Target, the TonB C-terminal domain-containing protein of Sphingomonas kyeonggiensis: MRWLLPIALLAAPAASVAAVPHRYAVILAVTVDAEGRLVEVKLSKVIDAESGSTDAVDVPVPPQWMDAARAWLAKRDQPHEAKTYFTYAFYDPARPSEVLTGKQ

Starting design, a 65-residue minibinder: MDIEDAIKDFKEQLEYIPDLSNPKALKAIIDEMVDELKKKLGLSKKEAEKLKNIFYEILIKYLNS

Co-folded model of the target and the binder:
Amino acid sequence: MRWLLPIALLAAPAASVAAVPHRYAVILAVTVDAEGRLVEVKLSKVIDAESGSTDAVDVPVPPQWMDAARAWLAKRDQPHEAKTYFTYAFYDPARPSEVLTGKQ
Amino acid sequence: MDIEDAIKDFKEQLEYIPDLSNPKALKAIIDEMVDELKKKLGLSKKEAEKLKNIFYEILIKYLNS
Repeated sequence: MRWLLPIALLAAPAASVAAVPHRYAVILAVTVDAEGRLVEVKLSKVIDAESGSTDAVDVPVPPQWMDAARAWLAKRDQPHEAKTYFTYAFYDPARPSEVLTGKQ
Repeated sequence: MDIEDAIKDFKEQLEYIPDLSNPKALKAIIDEMVDELKKKLGLSKKEAEKLKNIFYEILIKYLNS
């Protein structure tokens, strides 16, 4: 009977959790109504902002980041037309509650 | 909507992208937009690729303006 799951995940962290911060670009699909109110913000795709590829990466985006993204978008001017549009913001796993914008 | 409306909407959408300095993220946005338009408009692979190239050209003109 095999109960043991190797917990080597935590016991063998070759890379420290305090290692180099890494930025991902989170592509967001934003749906607004005719008055410019946010109806929905969906994660469309995550890419590695520091690689040479636009292929999606399988990096989980925590709910607190999505909450921050919705709050950030709620403060911005929106189109006054019922539609879905795409935008992005940066996600850094070292700062998972911060929506990062700008080139750095 | 038709292709001309999609092109107009893309041009307008550029005003709502807060950071235009990351070409990789902008390319990814175009890829996602065209993927959705392919589904909505029933575009072939070839038609979707042409639309993607049109959006790239519009983006380049916008960044150089």

The site centred on the target's β-sheet, around Ile27, Ser44, Lys45 and the strand running through Tyr85, Phe86 and Tyr88. The binder's second helix lay across this sheet, while its first helix and the following loop reached the target stretch from Trp72 to Glu81. Every structure and binding effect described here is a computational prediction, not a measurement. Each candidate was made by editing the incumbent, the best binder so far.

## Position 24

The edit p.Lys24Thr gave a large predicted gain and was carried forward. Early in helix 2, the lysine had hydrogen-bonded to the backbone of target Ala49 and Ser51. Threonine instead sat against target Gly52 and Ser53, and binder Asn22 picked up hydrogen bonds to target Ala49 and Tyr88. The shorter side chain may have let the neighbouring loop settle better.

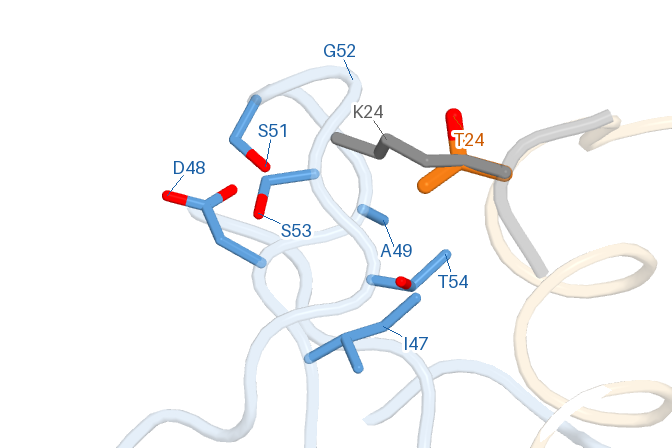
The edit p.Lys24Thr, old side chain gray and new orange, with target residues including Ala49, Gly52 and Ser53 in blue. Each close-up shows one of several predicted models, with close polar atoms joined by dashes; the text follows the consensus of the predictions, so the two can differ.

## Position 32

With p.Glu32Arg, the candidate came out far behind in the prediction. The helix 2 glutamate had hydrogen-bonded to target Ser44, formed a salt bridge with Lys45 and leaned on Phe86. The variant could not be placed reliably, plausibly because a longer, positive side chain now faced the target's lysine.

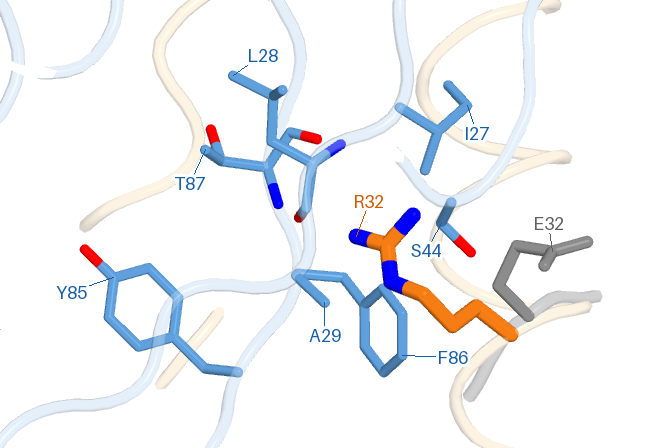
The p.Glu32Arg variant laid onto the earlier pose, near target Ile27, Ser44 and Phe86.

## Positions 12 and 36

The pair p.Glu12Arg + p.Glu36His was superior by the score and became the incumbent. In helix 1, arginine turned a like-charge approach to target Glu81 into a salt bridge, though it lay near target Lys83. In helix 2, histidine rested on target Phe86 as glutamate had. The charge reversal is an attractive explanation, but neither edit was tested alone.

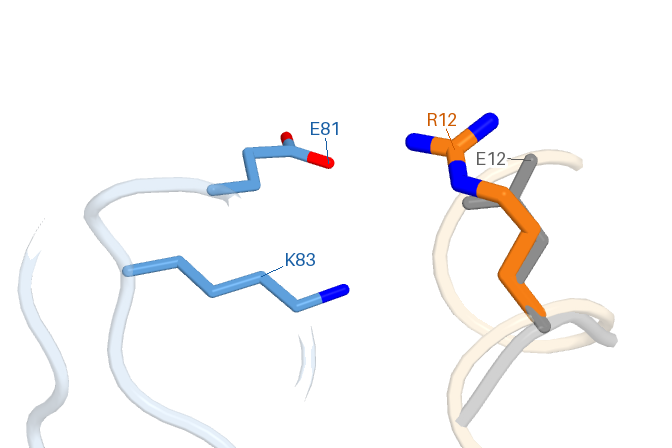
The edit p.Glu12Arg beside target Glu81 and Lys83.

## Positions 16 and 25

A large predicted loss followed p.Tyr16Leu + p.Ala25Arg. The helix 1 tyrosine had spanned target Asp77, Gln78 and Pro79; of these, leucine kept only Pro79, while reaching target Tyr85 and Thr87. In helix 2, arginine hydrogen-bonded to target Tyr88, where alanine had simply packed, and binder Asp19 lost a hydrogen bond to that residue. Either change could have been responsible.

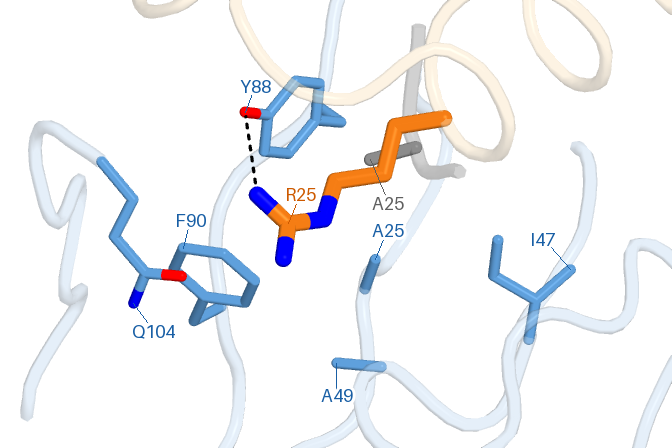
The edit p.Ala25Arg among target Ala25, Tyr88 and Phe90.

## Positions 13 and 32

Combining p.Gln13Ala + p.Glu32Lys was expected to hurt badly. Binder Gln13 had rested on target Tyr85 and binder Glu32 had paired with target Lys45, but now no trustworthy binding mode emerged. This echoed the earlier positive charge at 32, although the alanine may have contributed.

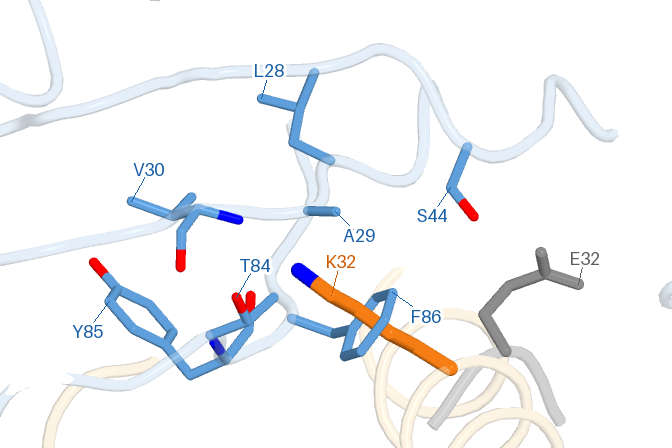
The edit p.Glu32Lys, overlaid on the earlier pose, near target Ser44 and Phe86.

## Positions 19 and 22

The loop candidate p.Asp19Met + p.Asn22Ser was inferior by the score. Aspartate had hydrogen-bonded to target Tyr88 and the Gly102 backbone, whereas methionine found no lasting partner. Serine preserved the asparagine's contact with target Phe90, so the missing aspartate bonds seem the likelier cause.

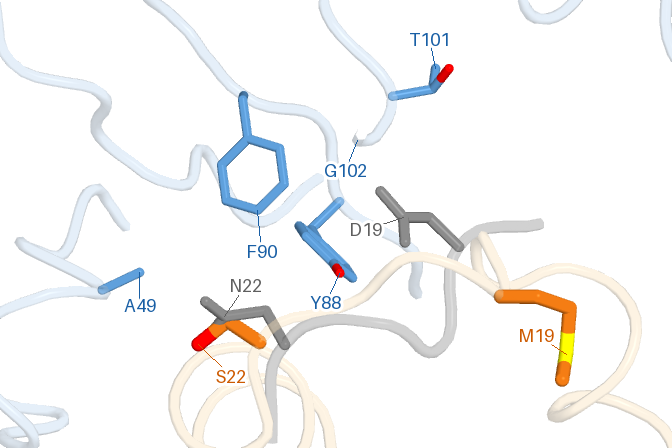
The edits p.Asp19Met + p.Asn22Ser with target Tyr88, Phe90 and Gly102.

## Positions 9 and 13

Next, p.Asp9Glu + p.Gln13Asp came out ahead in the prediction, and both edits were kept. The salt bridge to target Lys83 moved one helical turn, from binder position 9 to Asp13, which still touched target Tyr85. Binder Glu9 now lay against that same lysine, so the two acids may have engaged it better together.

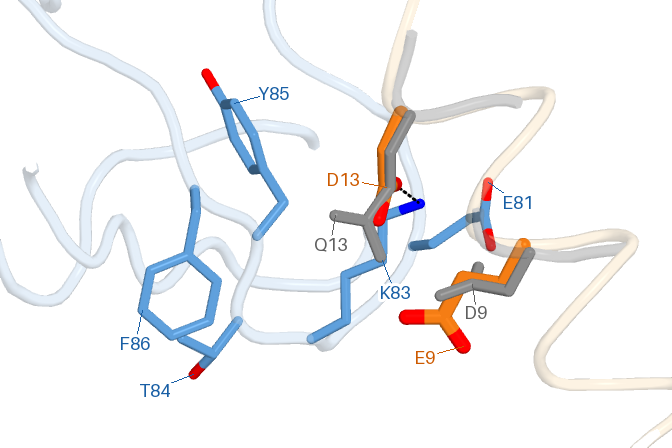
The edits p.Asp9Glu + p.Gln13Asp facing target Glu81, Lys83 and Tyr85.

## Positions 56 and 65

The prediction was essentially unchanged by p.Tyr56Arg + p.Ser65Gln, and the incumbent stayed. Neither position, in helix 3 and at the C-terminus respectively, engaged the target before or after.

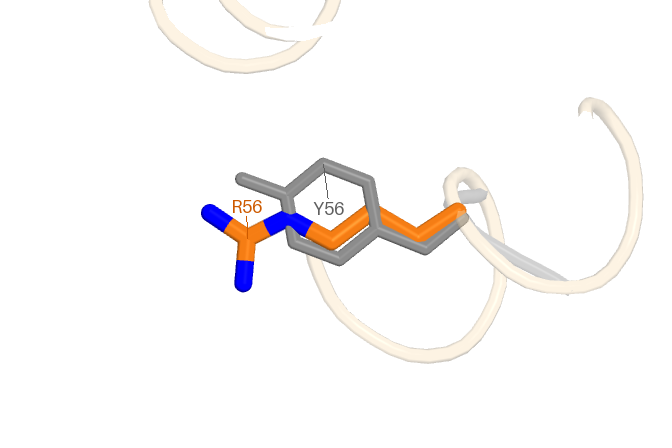
The edit p.Tyr56Arg, with no target residue close enough to draw.

## Positions 9 and 32

The candidate p.Glu9Pro + p.Glu32Tyr was far inferior by the score. Tyrosine still reached target Ser44, Lys45 and Phe86, but without the salt bridge, and binder Ala28 and Met33 lost their respective contacts with target Ile47 and Phe86. Proline let go of target Lys83 and may also have strained helix 1, so the blame cannot be divided.

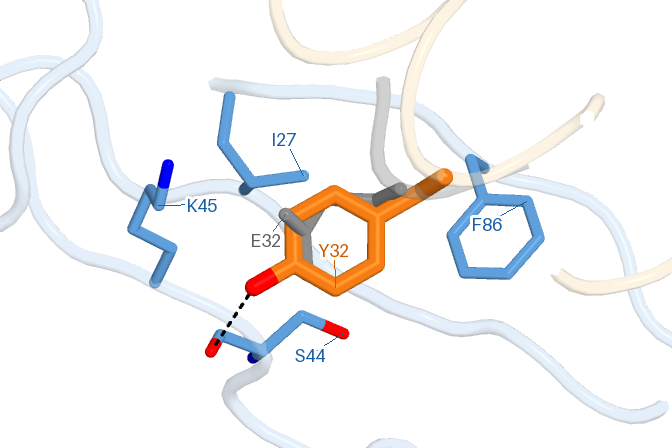
The edit p.Glu32Tyr against target Ile27, Ser44, Lys45 and Phe86.

## Position 8

Reversing a charge with p.Lys8Glu was neutral in the prediction, and the edit was not kept. Neither side chain made steady contact with the target from this spot on helix 1.

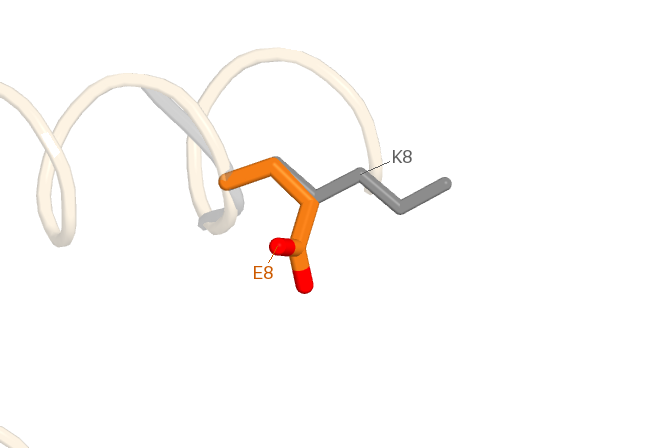
The edit p.Lys8Glu, with no target residue in drawing range.

## Position 45

For p.Lys45Asp, the score was about level, leaving the incumbent in place. This helix 3 position stayed outside the interface with either charge.

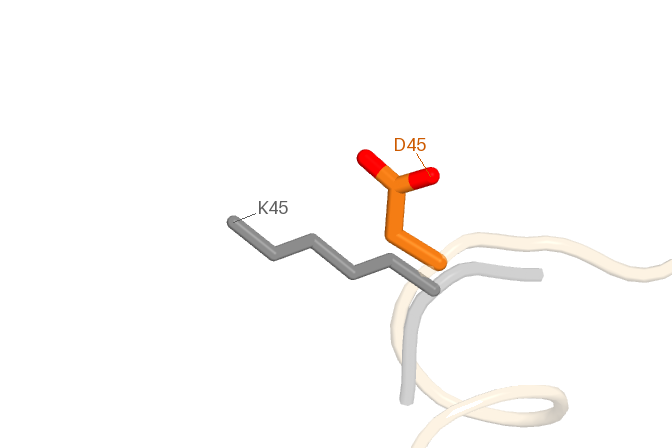
The binder edit p.Lys45Asp, with no target residue near enough to show.

## Position 9

The edit p.Glu9Val brought a predicted loss. Valine only grazed target Lys83, which glutamate had lain against, and binder Asp13 lost contact with target Tyr85. A nonpolar, β-branched residue probably suited neither the charged neighbourhood nor the helix.

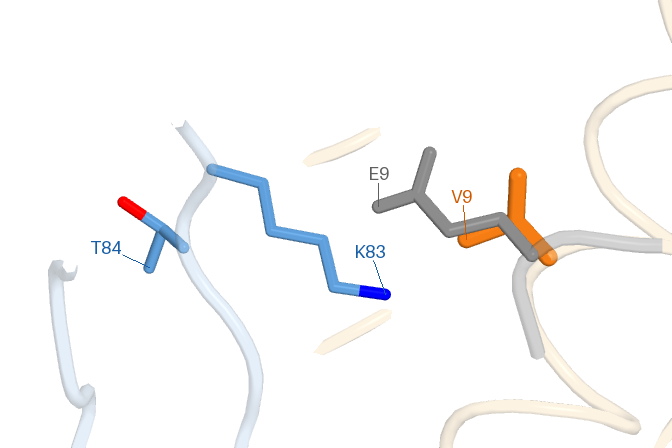
The edit p.Glu9Val near target Lys83 and Thr84.

## Position 29

Trimming a methyl group with p.Ile29Val made no real difference to the score and was not adopted. From helix 2, valine touched the same target residues as isoleucine: Ile27, Phe86, Thr87 and Tyr88. This largely hydrophobic patch apparently accepted either size.

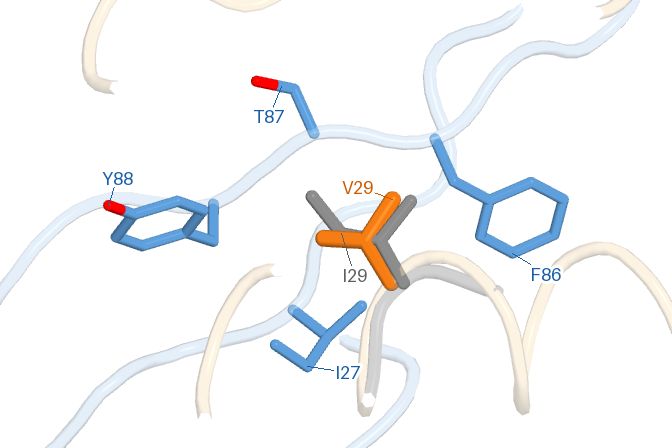
The edit p.Ile29Val over target Ile27, Phe86, Thr87 and Tyr88.

## Positions 16 and 20

With p.Tyr16Leu + p.Leu20Glu, the design fell far behind in the prediction. Leucine at 16 again gave up target Asp77 and Gln78, and binder Pro18 came away from target Trp72 and Arg76. Loop position 20, which had only brushed target Tyr88, gained a backbone hydrogen bond to it and reached target Gly102 and Lys103. Both candidates lacking binder Tyr16 fared badly, which suggests the ring mattered, though its removal was never isolated.

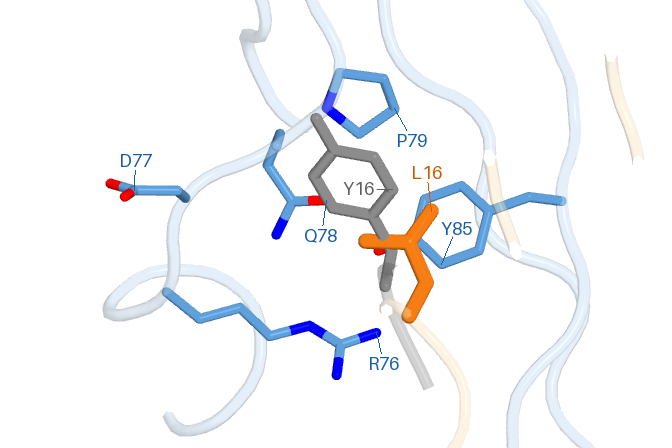
The edit p.Tyr16Leu beside target Arg76 to Pro79 and Tyr85.

## Position 9 again

The candidate p.Glu9Ser roughly tied with the incumbent in the prediction and did not replace it. Serine hydrogen-bonded to target Lys83 where glutamate had packed. Set beside valine, this suggests that a small polar group could serve without a charge.

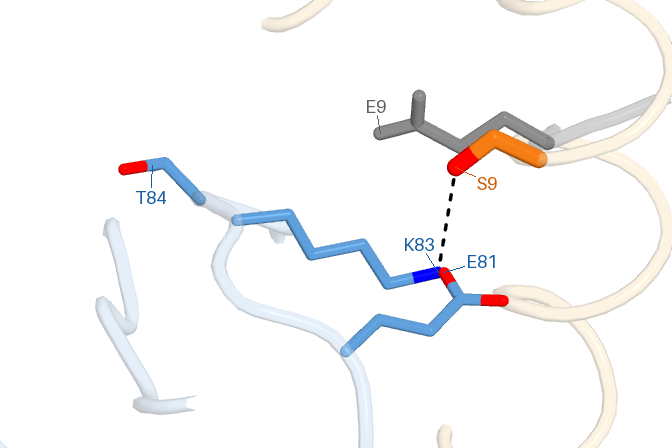
The edit p.Glu9Ser with target Glu81, Lys83 and Thr84.

## Positions 9 and 31

Together, p.Glu9Tyr + p.Asp31Gln were expected to hurt. Tyrosine traded the glutamate's packing on target Lys83 for glancing contact with it and Glu81. In helix 2, glutamine retained the aspartate's hydrogen bond to target Thr54, which makes the bulky ring the likelier culprit.

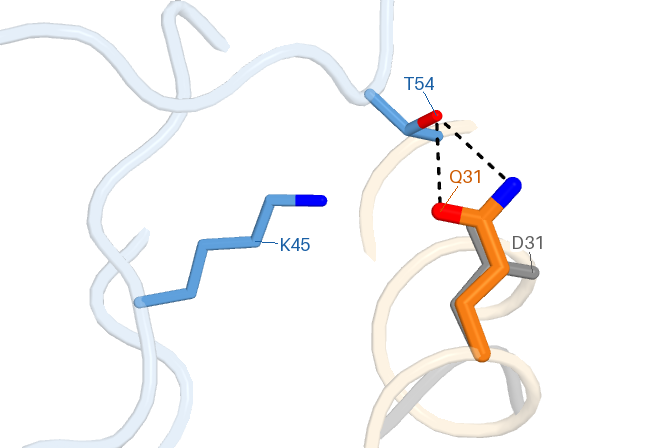
The edit p.Asp31Gln near target Lys45 and Thr54.

## Positions 26 and 32

The pair p.Leu26His + p.Glu32Leu produced a large predicted loss. Leucine at 32 still lay against target Ile27, Lys45 and Phe86, but offered neither the Ser44 hydrogen bond nor the salt bridge. Histidine at 26, also in helix 2, kept contact with target Tyr88 and added a hydrogen bond. Packing alone was probably insufficient at 32, though the histidine may have carried its own cost.

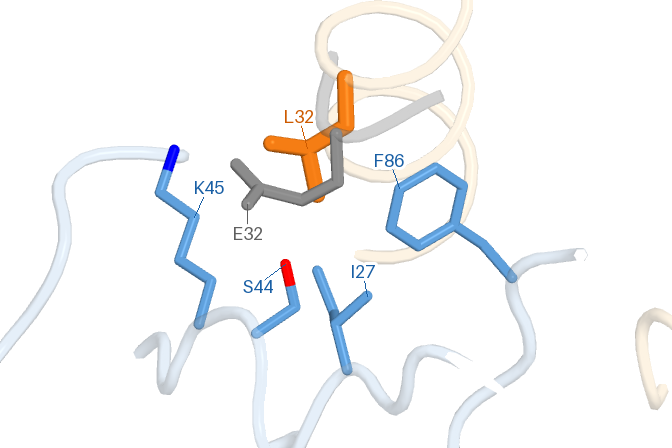
The edit p.Glu32Leu with target Ile27, Ser44, Lys45 and Phe86.

## The resulting design

The best design overall carried p.Asp9Glu + p.Glu12Arg + p.Gln13Asp + p.Lys24Thr + p.Glu36His. It came out far ahead of the start in the prediction, with a confidently modelled interface.

Final sequence: MDIEDAIKEFKRDLEYIPDLSNPTALKAIIDEMVDHLKKKLGLSKKEAEKLKNIFYEILIKYLNS

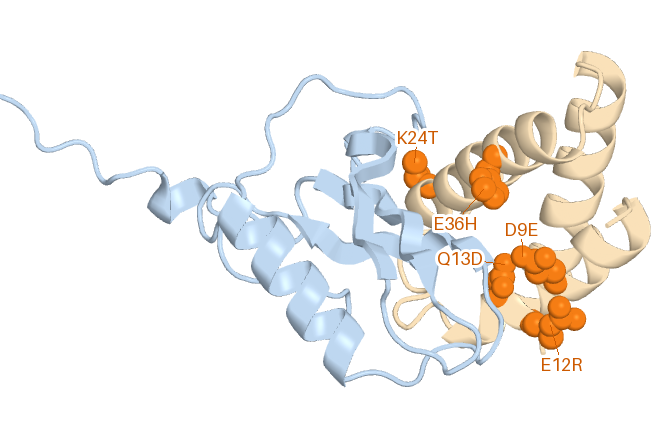
The final complex, target pale blue and binder pale orange, with side chains that differ from the start as orange spheres.

## What this target wants

The predictions favour a binder with hydrophobic helix 2 residues (Ala25, Leu26, Ala28, Met33, and isoleucine or valine at 29) covering target Ile27, Phe86 and Tyr88. Beside them they favour glutamate at 32, bonded to target Ser44 and Lys45. Every candidate that replaced it fell far behind, although only arginine was tested alone.

They also favour threonine over lysine at 24, against the target's Gly52 loop. Paired edits support an aromatic Tyr16 along target Asp77 to Pro79, a hydrogen-bonding Asp19 at target Tyr88, and complementary charges on helix 1: Arg12 for target Glu81 and Asp13 for target Lys83. Binder position 9 accepted glutamate or serine.

The modelled losses argue against a positive charge at binder position 32 or valine at 9 and, less directly, against uncharged residues at 32, proline or tyrosine at 9, leucine at 16 and methionine at 19. The edits tried away from the interface offered no predicted benefit.